Student: The target is a gamma-glutamylcyclotransferase AIG2-like domain-containing protein from Hyphomonadaceae.

Target sequence: MTRPPVEAGDLFVFYGLLKVGAAGQPADLPLGTAGAFGAPCRFRGRMVDLGGFPGVVAGEELCHGIRWEMSDTSIIGPMDDFEDVTDDLATSLYIRTRIPLCDDSGNETGETAWIYLYNKSVEAFPPVADGNWPLDAGKTRK

Starting minibinder: MEEELRDLIGNLDRFVRKVEASSSREPLFRPAASTAFYRYEQILRIAENPGIGEAVRQDFLRQLDVLRRQILRLLERAQ

Here is the predicted structure of the unmutated complex.
């Protein structure tokens, strides 16, 4: 199944290194000019620690994220490159797909957002507490 | 874990070759070179996982060192 194109105005949820203020956020990826960060939100998943950065797979835990609304579609290529998203699903590290957003109570908000879901085995990796990757968790990598 | 790490290194190698082939004058060249370095660092941390045999780890580290040198040259071209 081909992915529908990303359009200006599309909503993303970031839960890891792309979050505003996150340690290890790529300085050369212009998230602040190609879009706007919004309010925190939740989504259903299972978050693991991949070694200084998180991954989310399908699951029922109420994870934490932050909204980001894209305005400049030219950033999607660089964003996909950062997450190692490729057209070959067998080798892609993350997949970009859509997920319903939730509020803090776990009720769906009616919003749907793009998310980068981890596309490899998570058996070897520890869970992230409360599905909430701390903003300073990646600083030892610098 | 070995198979996943092999895939990650292979993906990075292909990505680095793609960036090497592009013009450093393209506005997205510097972001791409920086991304390659971030991905290299991520893979390096996964390679530290104790579940990987030492001989296999050393082979992956050797491959990663080659990629590191290539990526540093890309970063210099981006200046």

Tutor: The structures and binding effects here are all model predictions, so experiments might show something different.

Student: What does Arg45→Pro, in the binder's second helix, do in the first round?

Tutor: Predicted affinity falls, so the starting design stays. Arg45 hydrogen-bonds to the backbone of the target's Arg141, whereas the proline variant cannot be placed reliably. Proline lacks the backbone NH that a helix uses for hydrogen bonding, so it may distort this one.

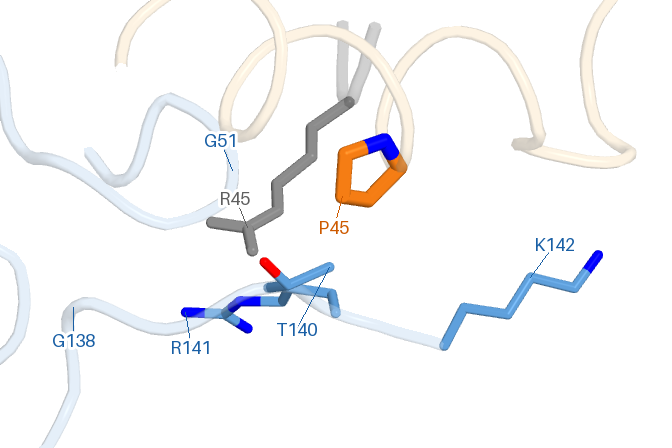
Arg45→Pro, with the old side chain in gray, the new one in orange, and target residues including Thr140 and Arg141 in blue. These views use one predicted model apiece and draw its polar contacts as dashes; the text goes by what most predictions agree on, which may be fewer bonds.

Student: What about Asp7→Phe, in the binder's first helix?

Tutor: The modelled interaction gets stronger, making this the best design so far. Asp7 forms a salt bridge with the target's Lys120. Phenylalanine gives that up but rests against the same lysine, along with the target's Thr91 and Leu93. Covering their nonpolar parts is probably worth more than the charge pair.

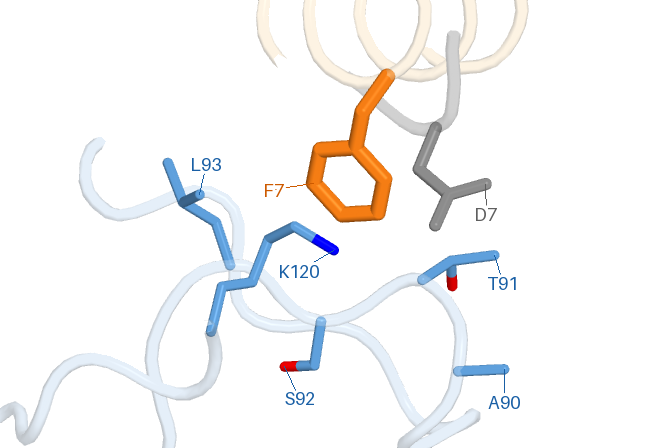
Asp7→Phe beside target residues Thr91, Leu93 and Lys120.

Student: And if that is followed by Phe7→Asn?

Tutor: The binder is less likely to bind, by the model, and Phe7 stays. Asparagine only grazes the target's Ala90 and Lys120, and the packing on Thr91 and Leu93 is gone. A short polar amide seems a poor substitute for the broad ring.

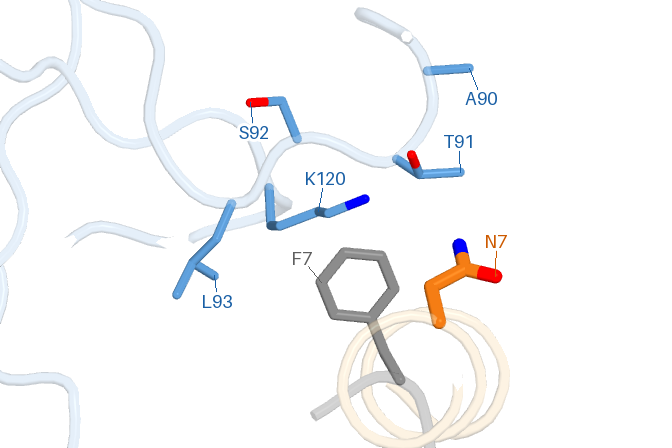
Phe7→Asn with target residues Ala90, Thr91, Leu93 and Lys120.

Student: How does Phe7→Ala + Gln42→Trp + Arg45→Thr compare with the best design so far?

Tutor: Predicted affinity decreases, and none of these is kept. Alanine loses the ring's contacts and makes no lasting ones of its own. On the second helix, Gln42 lies against the target's Phe53, while tryptophan also reaches Leu17, Phe82, Glu83 and Leu93. Thr45 settles on the target's Gly51, which Arg45 only brushes, and the binder's Glu41 gains contact with the target's Arg141. Losing Phe7 may outweigh these additions, but the round cannot separate the effects.

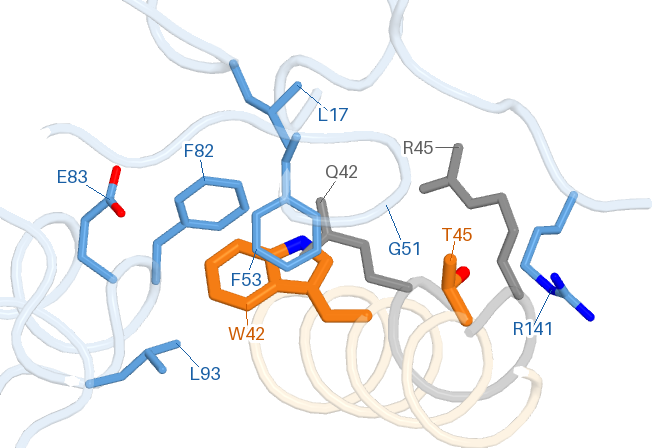
Gln42→Trp + Arg45→Thr among target residues including Leu17, Gly51, Phe53 and Phe82.

Student: What happens with Glu4→Phe, in the first helix?

Tutor: Predicted affinity rises sharply, and Phe4 joins Phe7 in the best design so far. Glutamate only skims the target's Ala124 and Phe125. The ring nestles against the target's Leu50, Leu93, Tyr118 and Phe125, and the binder's Ile46 picks up contact with the target's Gly51. The likely reason for the gain is that this patch of leucines and aromatic rings suits a hydrophobic partner much better than a carboxylate, which prefers water.

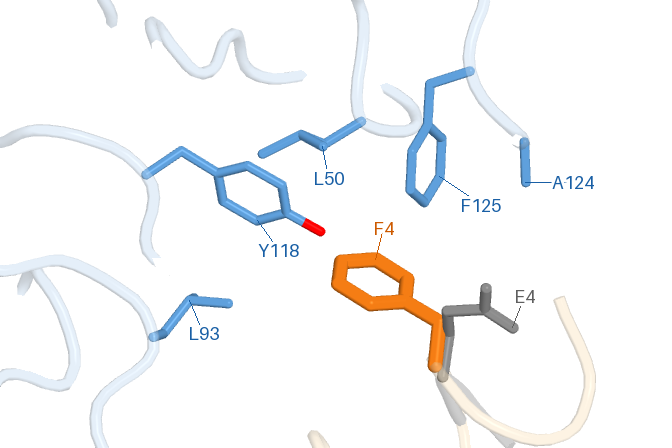
Glu4→Phe with target residues Leu50, Leu93, Tyr118 and Phe125.

Student: The next round combines Pro31→Ile + Ile46→Val + Gly51→Val. How does it fare?

Tutor: The combination is predicted to boost binding, and all three are carried forward. Pro31 has no stable contact, while isoleucine leans on the target's Pro78. Val46 keeps the target's Phe53 but no longer reaches its Gly51. The binder's own position 51, in a loop, makes no lasting contact before or after. Elsewhere, the binder's Met1 gains packing with the target's Phe125, as does Arg39 with Phe82, and Arg30 forms a salt bridge to the target's Asp28. Removing a proline may steady the second helix, though no single replacement can take the credit.

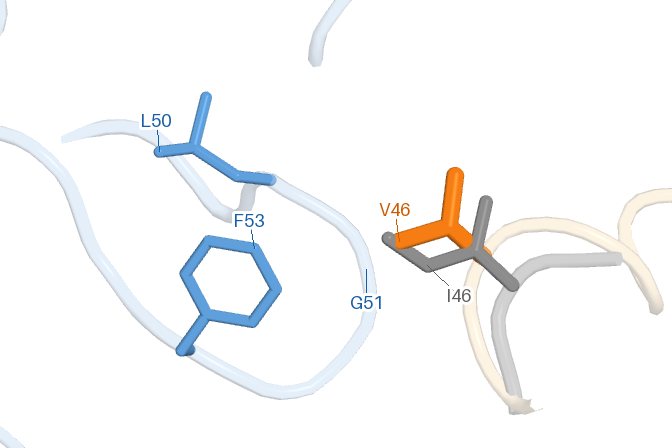
Ile46→Val near target residues Leu50, Gly51 and Phe53.

Student: What does Arg39→Tyr do in the second helix?

Tutor: The modelled interaction gets much weaker, so Arg39 stays. Arginine forms a salt bridge with the target's Asp84, hydrogen-bonds to the backbone of Asp81, and lies against Phe82 and Asp84. With tyrosine, the model finds no trustworthy arrangement, so its contacts are unknown. A rigid, neutral ring presumably cannot replace a long, positive side chain at this acidic spot.

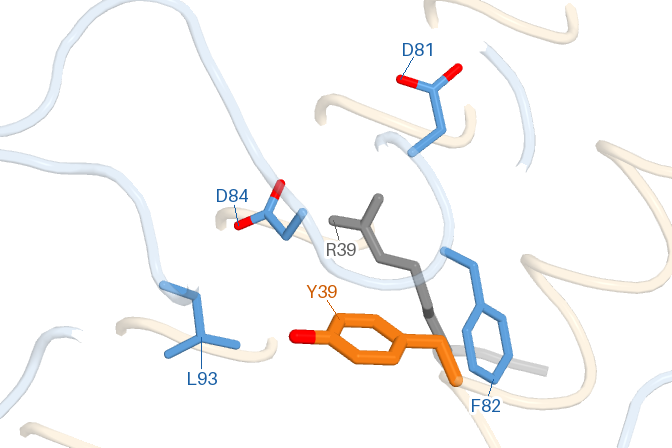
Arg39→Tyr with target residues Asp81, Phe82 and Asp84.

Student: And Met1→Arg + Tyr38→Gln + Arg45→Lys?

Tutor: Together they are predicted to diminish binding, and the set is dropped. At the binder's tip, Met1 rests on the target's Phe125, whereas arginine merely brushes Ala124. In the second helix, Tyr38 contacts the target's Gln25, Pro26 and Phe82 and hydrogen-bonds to the backbone of Ala27; glutamine retains only Pro26. Lys45, like Arg45, hardly meets the target. The binder's Val46 gains the target's Gly51, but the nonpolar contact lost at position 1, position 38 or both may matter more.

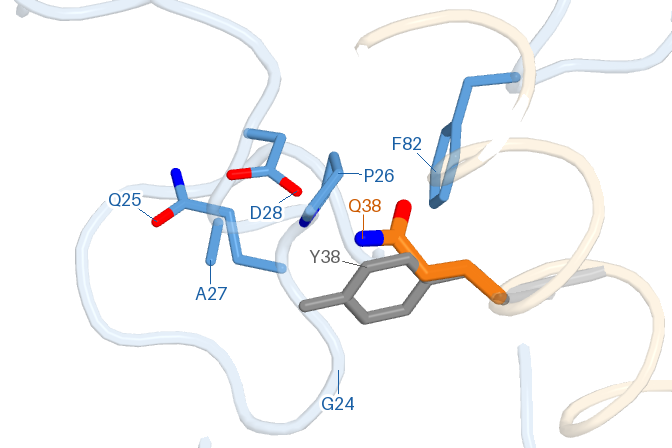
Tyr38→Gln beside target residues Gln25, Pro26, Ala27 and Phe82.

Student: What comes of Phe7→Tyr + Lys18→Arg + Val46→Phe?

Tutor: Predicted affinity falls, leaving the best design so far unchanged. Tyr7 keeps the ring's packing and adds hydrogen bonds to the target backbone at Thr91 and Leu93. In the first helix, Arg18 turns a faint contact with the target's Asp81 into a salt bridge. Phe46 leaves the target's Phe53 for Leu50, Gly51 and Phe125, and the binder's Met1 gains the target's Ala124. These contacts do not readily explain the decline or show which replacement causes it.

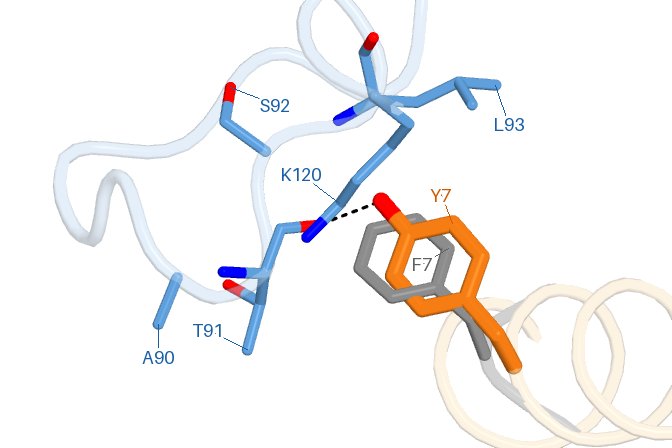
Phe7→Tyr with target residues Thr91, Leu93 and Lys120.

Student: How about Phe15→Tyr, in the first helix?

Tutor: Predicted affinity stays about the same, and Phe15 is retained. Either ring sits against the target's Asp81, and tyrosine adds a hydrogen bond to it. That bond may do little more than replace those both groups would make with water.

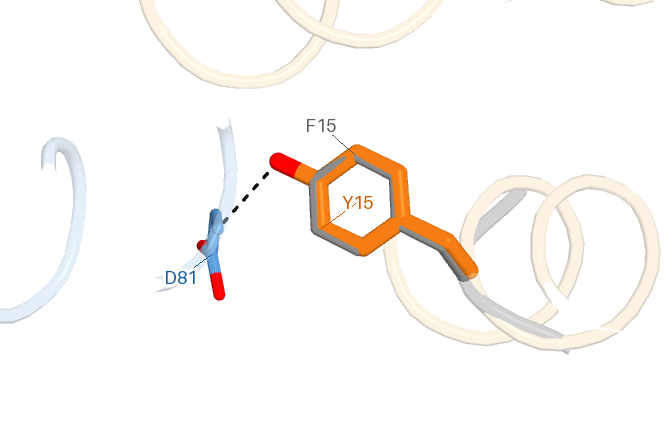
Phe15→Tyr beside the target's Asp81.

Student: What is the effect of Tyr38→Leu?

Tutor: The binder is about as likely to bind, by the model, so Tyr38 remains. Leucine loses the target's Gln25 and the hydrogen bond to Ala27 but still touches Pro26 and Phe82. This suggests that nonpolar contact with those residues is the useful part. Glutamine's loss of Phe82 fits that idea, although it comes with other replacements.

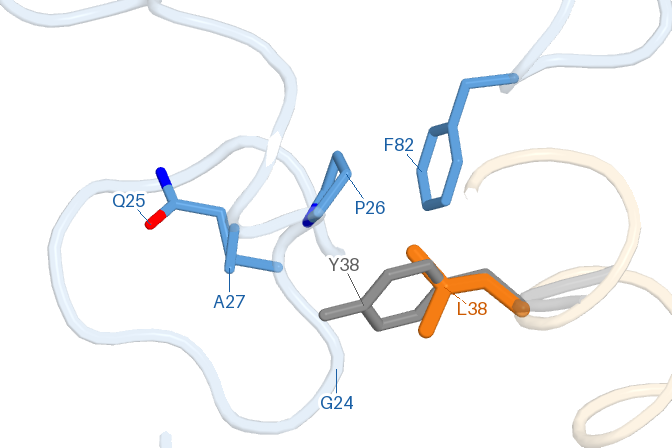
Tyr38→Leu with target residues Gln25, Pro26, Ala27 and Phe82.

Student: And Ser34→Arg, a turn earlier in that helix?

Tutor: The modelled interaction is essentially unchanged, and Ser34 is kept. Serine touches the target's Asp28 and hydrogen-bonds to it, while arginine touches it and forms a salt bridge. The cost of restraining a long side chain and shedding its water may cancel the added attraction.

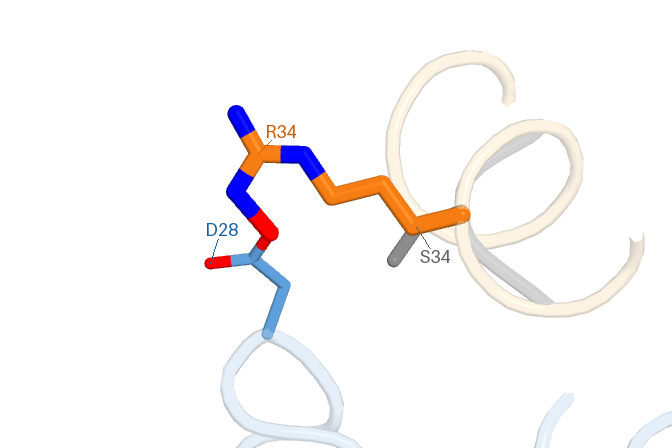
Ser34→Arg beside the target's Asp28.

Student: What does the round with Arg39→Gln show?

Tutor: Predicted affinity decreases, so arginine stays. Glutamine preserves the hydrogen bond to the backbone of the target's Asp81, but loses the salt bridge to Asp84 and the packing against Phe82 and Asp84. The binder's Met1 also slips off the target's Phe125. Taken with the tyrosine result, this points to arginine's charge and reach as important.

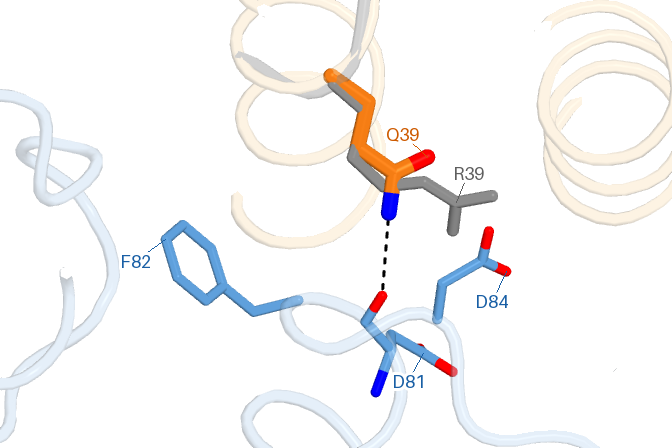
Arg39→Gln with target residues Asp81, Phe82 and Asp84.

Student: How does Phe7→Glu fare?

Tutor: It is predicted to diminish binding and is not kept. Glutamate forms a salt bridge with the target's Lys120 in place of the ring's packing on Thr91, Leu93 and Lys120. Its binder neighbors suffer too: Phe4 loses the target's Leu93, and Asn11 loses its hydrogen bond to the backbone of Thr91. As with aspartate, a charge pair seems worth less than the ring, which may also help seat this stretch of helix.

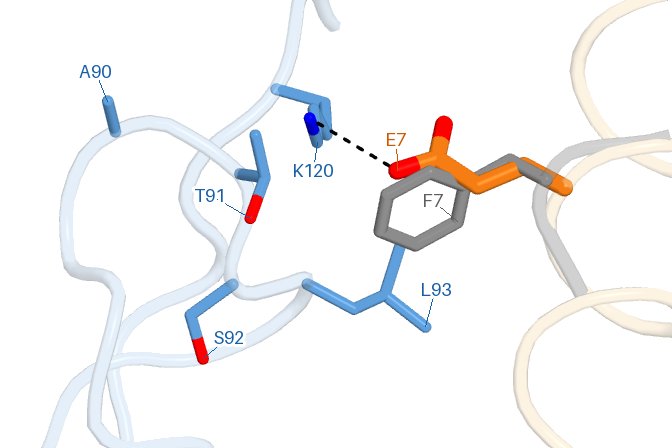
Phe7→Glu with target residues Thr91, Leu93 and Lys120.

Student: What about Ser34→Lys?

Tutor: Predicted affinity holds roughly level, and serine again stays. Like arginine, lysine keeps contact with the target's Asp28 and swaps the hydrogen bond for a salt bridge. That aspartate appears equally well served by a small hydroxyl or a positive charge.

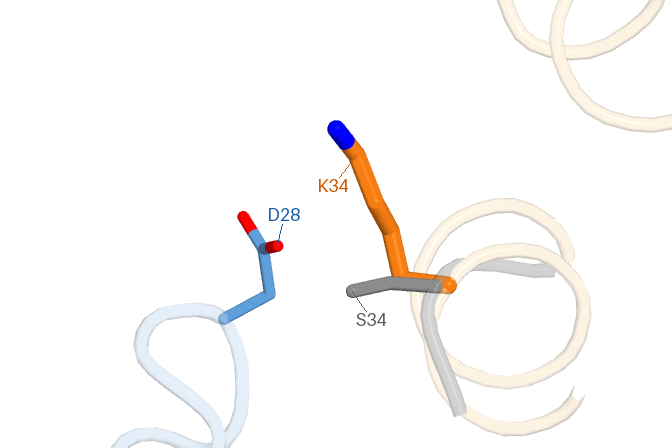
Ser34→Lys beside the target's Asp28.

Student: And Phe7→Tyr + Asn11→Lys + Gln42→Asn?

Tutor: The modelled interaction gets weaker, and none is adopted. Tyr7 again adds hydrogen bonds to the target backbone at Thr91 and Leu93. In the first helix, Lys11 trades asparagine's hydrogen bond to the target's Asp84 for a salt bridge, while keeping the bond to Thr91. The shorter Asn42 holds the target's Phe53 but loses Leu17. Elsewhere, the binder's Arg30 and Ile31 gain packing against the target's Asp28, and Val46 against its Gly51, while Tyr38 loses its contact with the target's Phe82. The lost packing could be responsible. Tyr7 is also a suspect, since both sets containing it fare worse, but it is never tried alone.

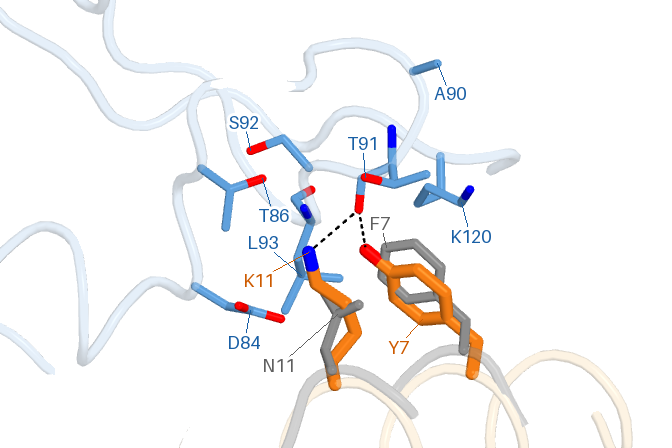
Phe7→Tyr + Asn11→Lys with target residues Asp84, Thr91, Leu93 and Lys120.

Student: Which design ranks highest overall?

Tutor: It carries Glu4→Phe + Asp7→Phe + Pro31→Ile + Ile46→Val + Gly51→Val. Its predicted affinity is far above that of the starting design, and the model is confident about its interface.

Its sequence is: MEEFLRFLIGNLDRFVRKVEASSSREPLFRIAASTAFYRYEQILRVAENPVIGEAVRQDFLRQLDVLRRQILRLLERAQ

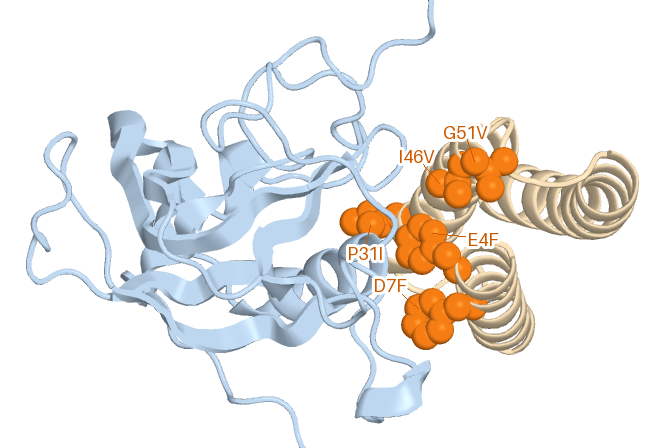
The whole final complex, with the target in pale blue, the binder in pale orange, and side chains that differ from the start as orange spheres.

Student: So what does this target want from a binder?

Tutor: The predictions favor phenylalanine at binder positions 4 and 7, the first against the target's Leu50, Leu93, Tyr118 and Phe125, the second across its Thr91, Leu93 and Lys120. They also favor arginine at 39, facing the target's Asp81 and Asp84. Ile31, Val46 and Val51 are supported only as a group. Asn11 and Gln42 contact the target too, but neither is varied alone.

Other binder positions are more tolerant: 15 accepts phenylalanine or tyrosine, 38 tyrosine or leucine, and 34 serine, arginine or lysine. The predictions argue against glutamate at 4, acidic or small polar residues at 7, tyrosine or glutamine at 39, and proline at 45 in the second helix. Overall, they favor covering the target's nonpolar patches and preserving Arg39 over adding further hydrogen bonds or salt bridges.